Client: How does an antibody grip a site that mixes acidic helices, a partly hydrophobic strand and a polar loop, when burying polar groups costs them their water? My target is a plant bHLH transcription factor ACT-like domain-containing protein from Pentapetalae.

Target: MASKLQKRMTLRRKLHVLKTLTNSKSEVKVEKVGEEFLVRVTCKKGQDVLVSILEAFEEMGLNVLQARVSCNYFLNIEAIVKAQDQGIDVREITQAVHKAIGKQDGEGTQIL

Starting Fv: VH: QVQLVQSGAEVKKPGSSVKVSCKASGYTSKYQAMHWVRQAPGQGLEWMGWINIEKGITQYNEKFKGRVTITADKSTSTAYMELSSLRSEDTAVYYCARFGNRESYWGQGTTVTVSS VL: DIQMTQSPSSLSASVGDRVTITCKASQNIYIYVAWYQQKPGKAPKSLISSASRLQSGVPSRFSGSGSGTDFTLTISSLQPEDFATYFCQQYFDSPTTFGQGTKVEIK

Folding the sequences together gives this model.
Amino acid sequence: MASKLQKRMTLRRKLHVLKTLTNSKSEVKVEKVGEEFLVRVTCKKGQDVLVSILEAFEEMGLNVLQARVSCNYFLNIEAIVKAQDQGIDVREITQAVHKAIGKQDGEGTQIL
Amino acid sequence: QVQLVQSGAEVKKPGSSVKVSCKASGYTSKYQAMHWVRQAPGQGLEWMGWINIEKGITQYNEKFKGRVTITADKSTSTAYMELSSLRSEDTAVYYCARFGNRESYWGQGTTVTVSS
Amino acid sequence: DIQMTQSPSSLSASVGDRVTITCKASQNIYIYVAWYQQKPGKAPKSLISSASRLQSGVPSRFSGSGSGTDFTLTISSLQPEDFATYFCQQYFDSPTTFGQGTKVEIK
């Protein structure tokens, strides 16, 4: 019973990710939890996408406390980050991560 | 090529105030704070506080909270540290700095001498 | 506040020696440690960030290691220009805090 239900939930998650990537979109979700941020990213695989996201964190003064990266059909990143100084918010992190992904996807919004 | 350039040395009497400036030039991240750190002769480094220049948010070392005021002028990328009610033990070199990125950048230091 | 305890407070060494300086944090700070070199009358100079990341222009004889609470700065073959005071700093949490320093002197 529980195993069958979890298979269905996994299929729905996989289908959602496929729809996102078919539409040439990434999925970025950022939540503030206490003094930390949970950053979850699902996007197309790319050689430098992870590096670009980590570089964005460095520029924002975010210390990575934990990161989980899986690379099966998609690049999935789940990171817990902590701001070195107060003043960074969820919106800024979300925007910076989208920008980092867009640079690697070649979307043409920022020519090189 | 971030550079932090501080105002010149100061000689002050006990009970007065000093205001040190720190101008940032070159590439600087709008997300990162400007810190103030002092070093008394022959002593270690002591953190005083920081300011986020873009947002004006500050945090102070509680040791100095009643006497230190950190401000900034966003249009000139300049931070200021004012220390009031000076005592002889406030004689130190005062640094501005940016920390915790790929690199840290320090100003050249401002010597403040407090003597009767 | 996170206390950084640095040891030794001073050491004497000869040119060519391997020098090891340690820094212990009062709590887990992951890898968020920097190391600085300071010569008399000068501002601190960045050597290492993120426990092991060598800064631009710093000679490869300098290296850093550690995670969690225990961190080490190593100079593999001491040179005449390396006689200075060395500091560790945690930038994991506010307020940032520094070790007391290690003075490296000529034997």
């Amino acid at each position: 019973m529980a195993s069958k239900l979890q298979k269905r939930m996994t299929l729905r998650r996989k289908l959602h990710v496929l729809k996102t990537l078919t539409n040439s979109k990434s999925e970025v979700k950022v939540e503030k939890v206490g003094e930390e941020f949970l950053v979850r990213v699902t996007c197309k695989k790319g050689q430098d996408v992870l590096v670009s996201i980590l570089e964005a964190f460095e520029e924002m003064g975010l210390n990575v406390l934990q990161a989980r990266v899986s690379c099966n059909y998609f690049l999935n990143i789940e990171a817990i980050v902590k701001a070195q100084d107060q003043g960074i918010d969820v919106r800024e992190i979300t925007q910076a991560v989208h920008k980092a992904i867009g640079k690697q996807d070649g979307e043409g919004t920022q020519i090189l | 090529q971030v550079q932090l350039v501080q105002s010149g040395a100061e000689v002050k009497k006990p009970g007065s105030s000093v205001k040190v400036s720190c101008k940032a030039s070159g590439y600087t991240s709008k997300y990162q704070a400007m810190h103030w750190v002092r070093q008394a002769p022959g002593q270690g480094l002591e953190w005083m506080g920081w300011i986020n220049i873009e947002k004006g948010i500050t945090q102070y070392n509680e040791k100095f909270k009643g006497r230190v005021t950190i401000t900034a002028d966003k249009s000139t990328s300049t931070a200021y540290m004012e220390l009031s009610s000076l005592r002889s033990e406030d004689t130190a070199v005062y640094y501005c700095a940016r920390f915790g990125n790929r690199e840290s950048y320090w100003g050249q230091g401002t010597t403040v001498t407090v003597s009767s | 506040d996170i206390q950084m305890t640095q040891s030794p407070s001073s050491l004497s060494a000869s040119v060519g020696d391997r020098v090891t300086i340690t820094c212990k944090a009062s709590q887990n700070i992951y890898i968020y440690v920097a190391w600085y070199q300071q010569k008399p009358g000068k501002a601190p100079k960045s050597l290492i960030s993120s426990a092991s990341r060598l800064q631009s222009g710093v000679p490869s004889r300098f290296s850093g290691s550690g995670s969690g609470t225990d961190f080490t700065l190593t100079i593999s073959s001491l040179q005449p220009e390396d006689f200075a005071t060395y500091f560790c700093q945690q930038y994991f949490d506010s307020p940032t805090t520094f070790g007391q320093g290690t003075k490296v002197e000529i034997k």

Consultant: The structures and binding effects here all come from computed models, not measurements. Numbering is sequential along each chain, rather than by an antibody scheme.

Client: Would you expect heavy-chain Y31L and light-chain Y30V to help engagement?

Consultant: No, they are predicted to hinder it. Heavy-chain Y31 lies against target E59, M60, I88 and E92, while leucine reaches only M60. The light-chain valine merely grazes target L65. Both probably cover too little surface.

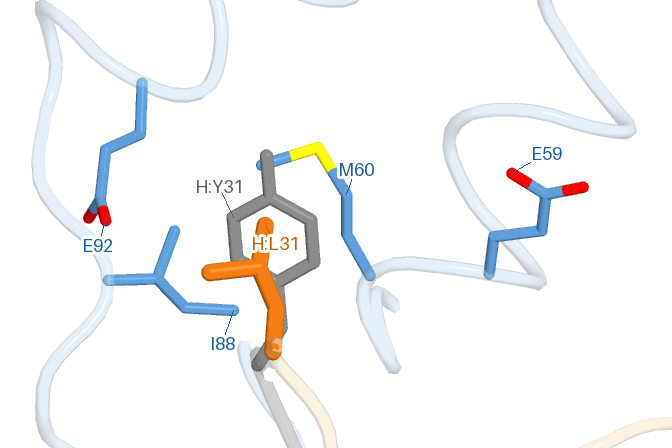
Heavy-chain Y31L, old side chain gray and new orange, with target E59, M60, I88 and E92 in blue. Dashes in these pictures mark polar contacts in a single prediction; the description keeps to bonds found in a majority of the models.

Client: Would heavy-chain A33P and light-chain F92Q help or hurt?

Consultant: Help, by prediction, so this design becomes the parent for further replacements. Proline keeps alanine's contact with target D85. Glutamine trades packing against target L65 and K82 for a hydrogen bond to N63, though either replacement could explain the gain.

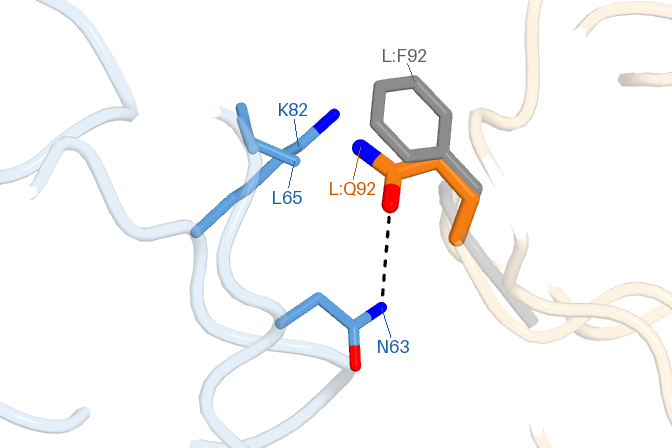
Light-chain F92Q with target N63, L65 and K82.

Client: Suppose someone swaps in light-chain Y32F and Y91W. An upgrade?

Consultant: No, a predicted downgrade. Tryptophan keeps the old contacts with target N63 and Q84. Phenylalanine still lies along the strand but lacks the hydroxyl that bonds to the target's V64 backbone, a plausible cost.

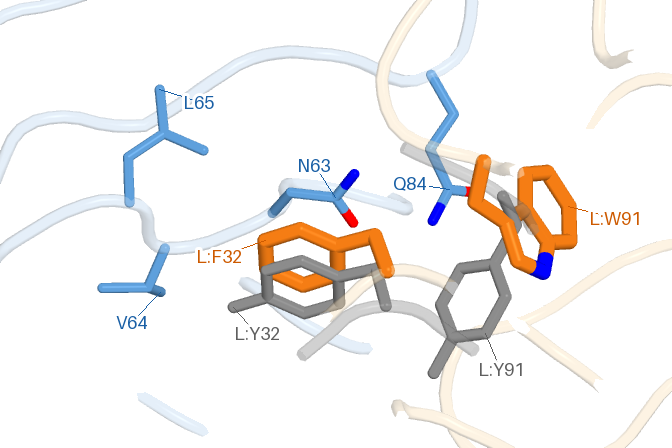
Light-chain Y32F and Y91W with target N63, V64, L65 and Q84.

Client: Should light-chain Y30N and Q92F help engagement?

Consultant: No, the models expect them to hinder it. Asparagine hardly reaches target L65, where tyrosine rests. Phenylalanine recovers contact with target L65 and K82 but gives up the N63 hydrogen bond.

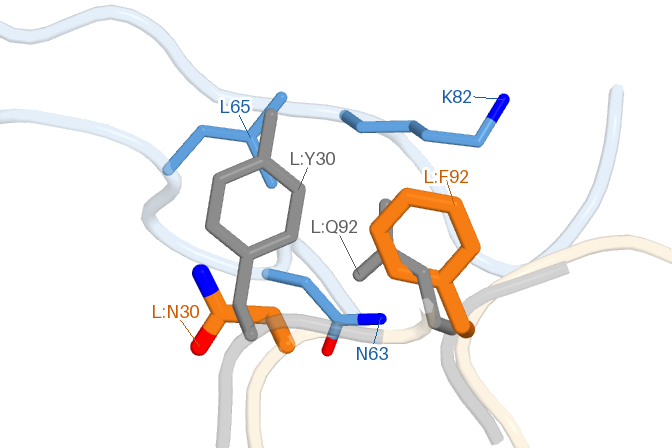
Light-chain Q92F and Y30N with target N63, L65 and K82.

Client: Would heavy-chain Y27H and Y31W help or hurt?

Consultant: Neither, really, in the predictions, so the parent stays. Histidine loses the hydrogen bond to target E59, while tryptophan adds contact with E92. The effects may cancel, or both may be small.

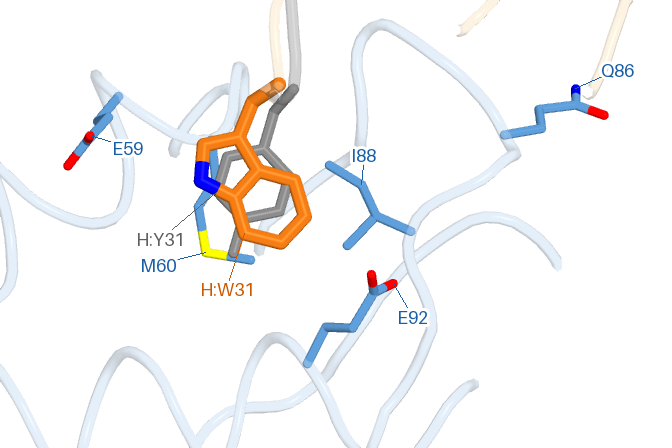
Heavy-chain Y31W with target E59, M60, I88 and E92.

Client: Would heavy-chain N101I with light-chain Y91H be an upgrade?

Consultant: Yes, a predicted upgrade, and the new parent. Isoleucine gives up a hydrogen bond to target Q84 but extends its packing from E58 to G61 and L62. Histidine keeps the backbone bond to target N63 and adds a hydrogen bond to Q84, perhaps taking over asparagine's polar role.

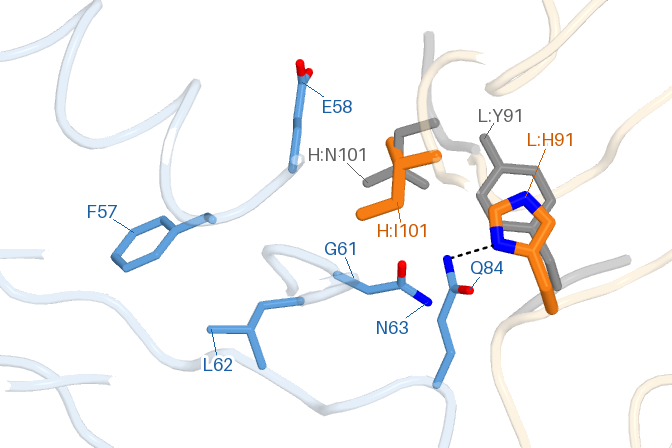
Heavy-chain N101I and light-chain Y91H with target E58, G61, L62, N63 and Q84.

Client: Would you expect heavy-chain T28I and E103V to help?

Consultant: No, modelled engagement seems unaffected, and neither is kept. Neither position touches the target steadily, before or after, so the added hydrophobic surface probably finds no partner.

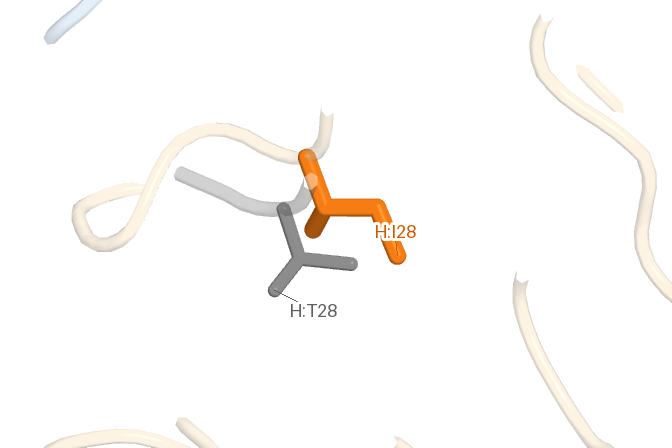
Heavy-chain T28I, with no target residue close enough to draw.

Client: Do heavy-chain Y31F and light-chain Y32K help or hurt?

Consultant: They are predicted to hurt badly. The parent's tyrosines cover the target's M60 and I88 patch and its strand at N63 and V64, respectively. This design cannot be placed reliably on the target, so there are no new contacts to explain the drop.

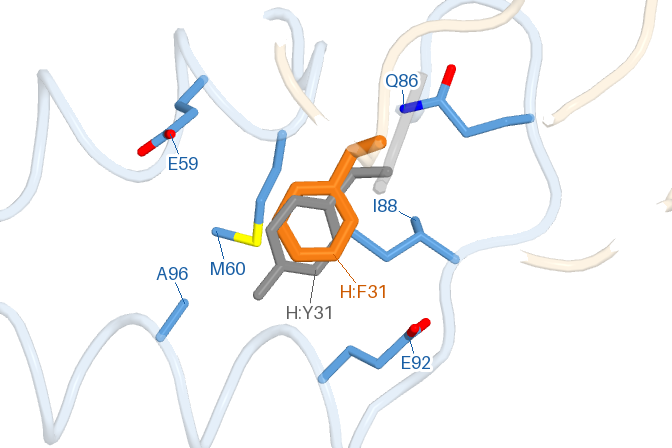
Heavy-chain Y31F with target E59, M60, I88 and E92.

Client: Suppose heavy-chain P33K and W50F go in. An upgrade?

Consultant: No, a computed downgrade. Both positions still touch target D85, but phenylalanine lacks tryptophan's ring NH, losing the hydrogen bond to D85, and no longer reaches Q86. Lysine gains no salt bridge in return.

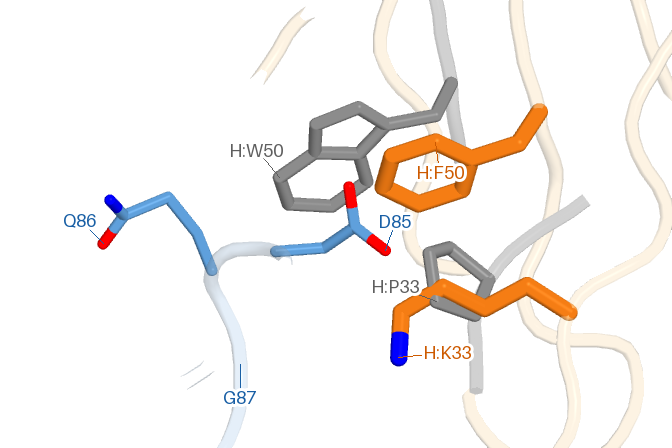
Heavy-chain W50F and P33K with target D85, Q86 and G87.

Client: Should light-chain Q92F and D93N help engagement?

Consultant: No, they are expected to hinder it. Phenylalanine again forfeits the bond to target N63, and asparagine turns a salt bridge with target K82 into a hydrogen bond. New packing and backbone bonds apparently fail to compensate.

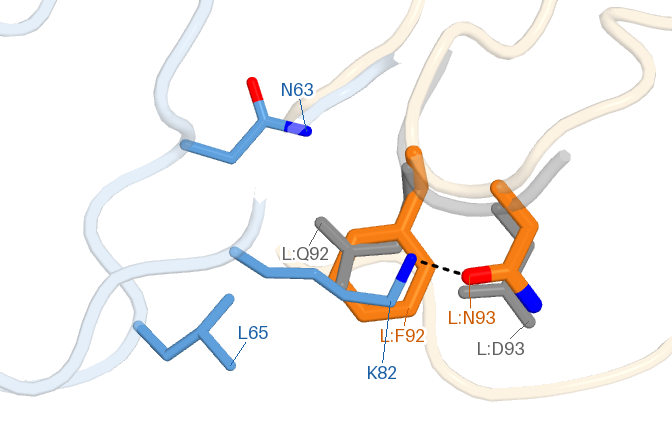
Light-chain Q92F and D93N with target N63, L65 and K82.

Client: Would heavy-chain F99P and light-chain Q92T help or hurt?

Consultant: Hurt greatly, the models say. The shorter threonine loses the bond to target N63. Heavy-chain F99 only brushes target Q84, but proline may reshape its loop: heavy-chain I101 loses target G61, and heavy-chain Y27 and S29 lose their bonds to target E59.

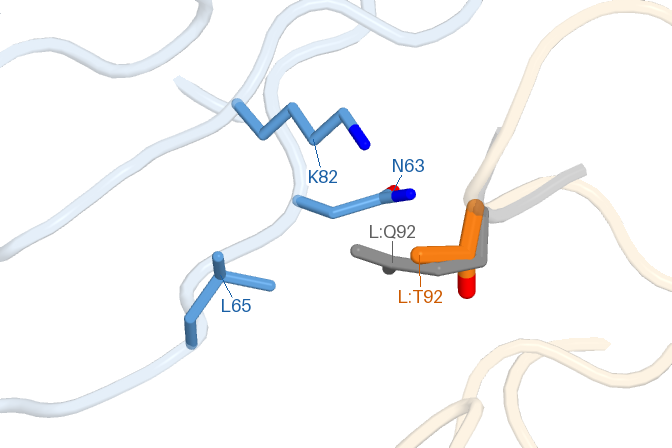
Light-chain Q92T with target N63, L65 and K82.

Client: Is heavy-chain R102L with light-chain Y32L an upgrade?

Consultant: No, a large predicted downgrade. The heavy-chain leucine still touches target E58 but cannot form arginine's salt bridge. The light-chain leucine keeps target N63 while losing both packing and hydrogen bonding at V64. Hydrophobic contact seems a poor substitute for these polar links.

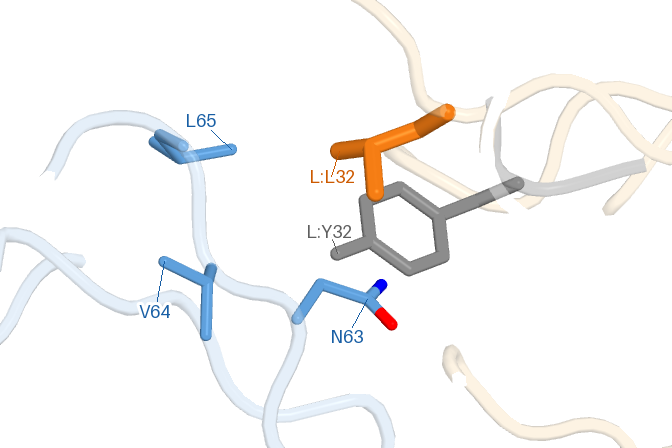
Light-chain Y32L with target N63, V64 and L65.

Client: Would you expect light-chain Y32F and H91N to help?

Consultant: No, predicted engagement is far poorer. The antibody sits differently, with phenylalanine against target L54 and V64 but without the backbone bond. Asparagine retains none of histidine's links to target N63 and Q84.

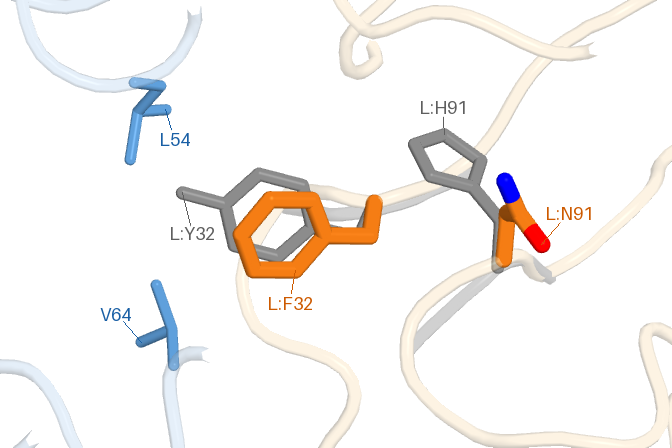
Light-chain Y32F and H91N with target L54 and V64, the parent overlaid on the new pose.

Client: Would heavy-chain I101V and light-chain Y32L help or hurt?

Consultant: Hurt severely, by prediction. The binding arrangement shifts: valine meets target V51, L54, E55 and E58, while leucine leaves N63 and V64 and just skims L54. The light-chain tyrosine may help hold the antibody in register.

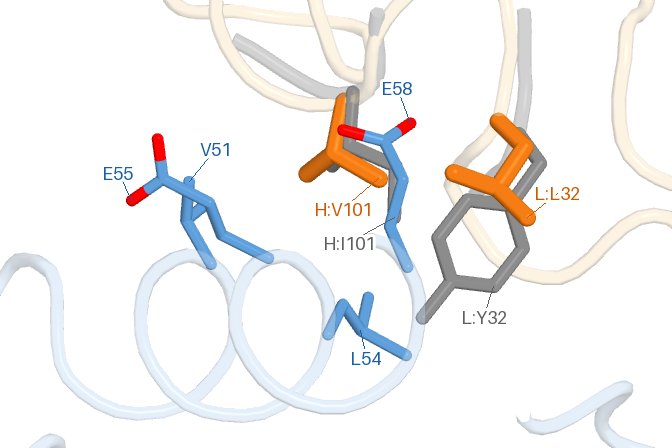
Heavy-chain I101V and light-chain Y32L with target V51, L54, E55 and E58, the parent overlaid on the new pose.

Client: Suppose someone swaps in heavy-chain P33N and W50N. An upgrade?

Consultant: Yes, a predicted upgrade that becomes the parent. Unlike proline, heavy-chain N33 has a backbone NH; its backbone bonds to target D85, and its side chain to the Q86 backbone. Heavy-chain N50 loses tryptophan's bond to target D85 and most contact with that loop. The new bonds may outweigh this, or the smaller residue may make room for them.

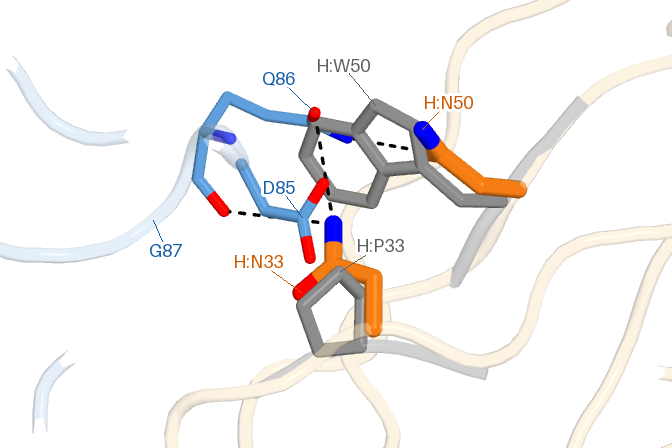
Heavy-chain W50N and P33N with target D85, Q86 and G87.

Client: Should heavy-chain K55R and light-chain R53Y help engagement?

Consultant: No, they hinder it in the models. Heavy-chain K55 pairs with target D89 and E92, whereas its replacement bridges only to E92. Tyrosine loses the salt bridge to target E58, and heavy-chain N33 loses its backbone bond to target D85. Poorer charge pairing is a likely cause.

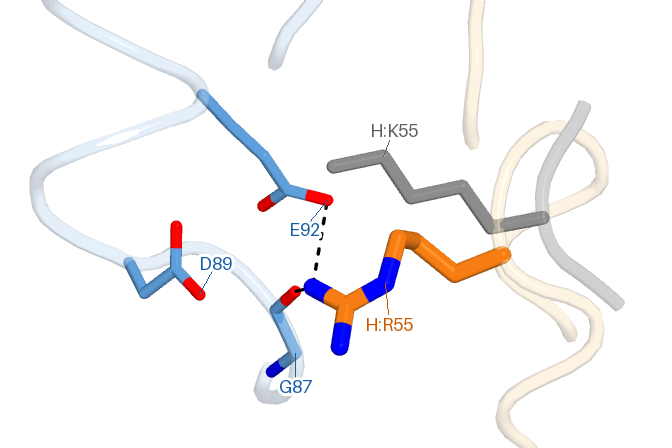
Heavy-chain K55R with target G87, D89 and E92, the parent overlaid on the new pose.

Client: Do heavy-chain I57V and light-chain Y32S help or hurt?

Consultant: They are expected to hurt a great deal. Valine largely loses isoleucine's contact with target Q86. Serine bonds to target N63 but gives up the ring's packing and the V64 backbone bond, suggesting that a hydroxyl alone is not enough.

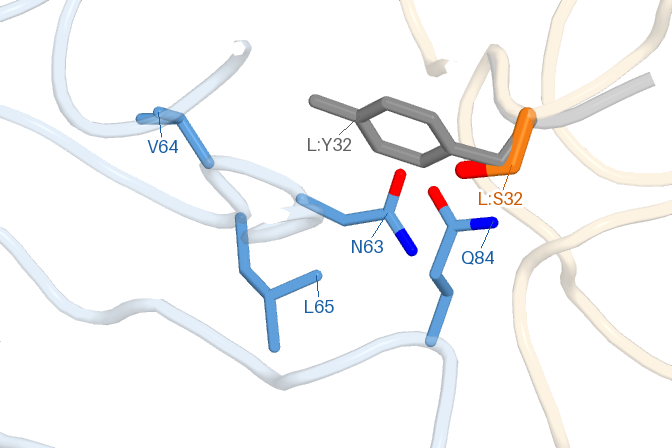
Light-chain Y32S with target N63, V64, L65 and Q84.

Client: Would heavy-chain N50F with light-chain Y32L be an upgrade?

Consultant: No, a steep predicted downgrade. The antibody settles in a different position, where neither new residue holds the target steadily. Losing tyrosine's grip on the strand probably matters more than losing asparagine's faint loop contacts.

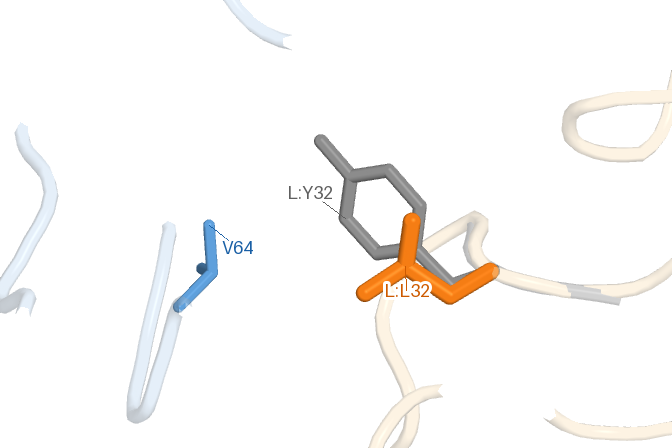
Light-chain Y32L with target V64, the parent overlaid on the new pose.

Client: Which design comes out best?

Consultant: The one carrying heavy-chain A33N, W50N and N101I with light-chain Y91H and F92Q. It is predicted to bind far better than the start, with a confidently modelled interface.

Final Fv: VH: QVQLVQSGAEVKKPGSSVKVSCKASGYTSKYQNMHWVRQAPGQGLEWMGNINIEKGITQYNEKFKGRVTITADKSTSTAYMELSSLRSEDTAVYYCARFGIRESYWGQGTTVTVSS VL: DIQMTQSPSSLSASVGDRVTITCKASQNIYIYVAWYQQKPGKAPKSLISSASRLQSGVPSRFSGSGSGTDFTLTISSLQPEDFATYFCQQHQDSPTTFGQGTKVEIK

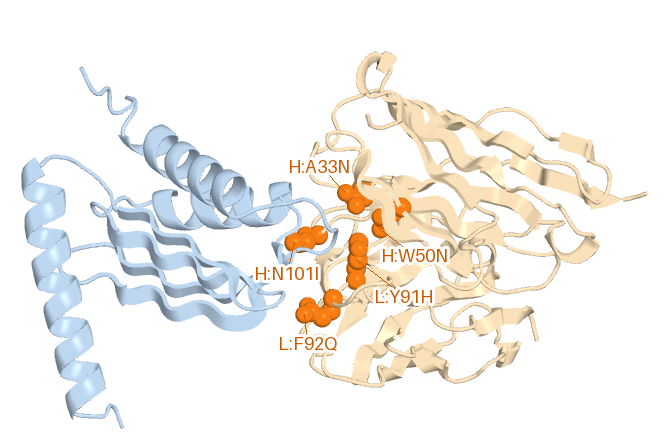
The final complex, target pale blue and binder pale orange, with side chains that differ from the start as orange spheres.

Client: So what does this target want from a binder?

Consultant: Replacements come in pairs here, so individual roles are inferred. Along the target's strands, the predictions favor light-chain Y32, whose ring and hydroxyl meet target V64, light-chain Q92 bonding to target N63, and acidic light-chain D93 opposite target K82. The target's Q84 to Q86 loop suits hydrogen-bonding partners: light-chain H91 and heavy-chain H35 and N33, the last alongside a small heavy-chain N50.

They also favor positive charge at heavy-chain R102 and light-chain R53 for target E58, and at heavy-chain K55 for target D89 and E92. Packing comes from heavy-chain I101 at target G61 and L62, and from aromatic rings at heavy-chain 31 and light-chain 30.

Above all, they argue against replacing light-chain Y32, since every design that does so fares worse. Removing salt bridges, shrinking those packing rings and putting proline at heavy-chain 99 also accompany weaker predicted binding.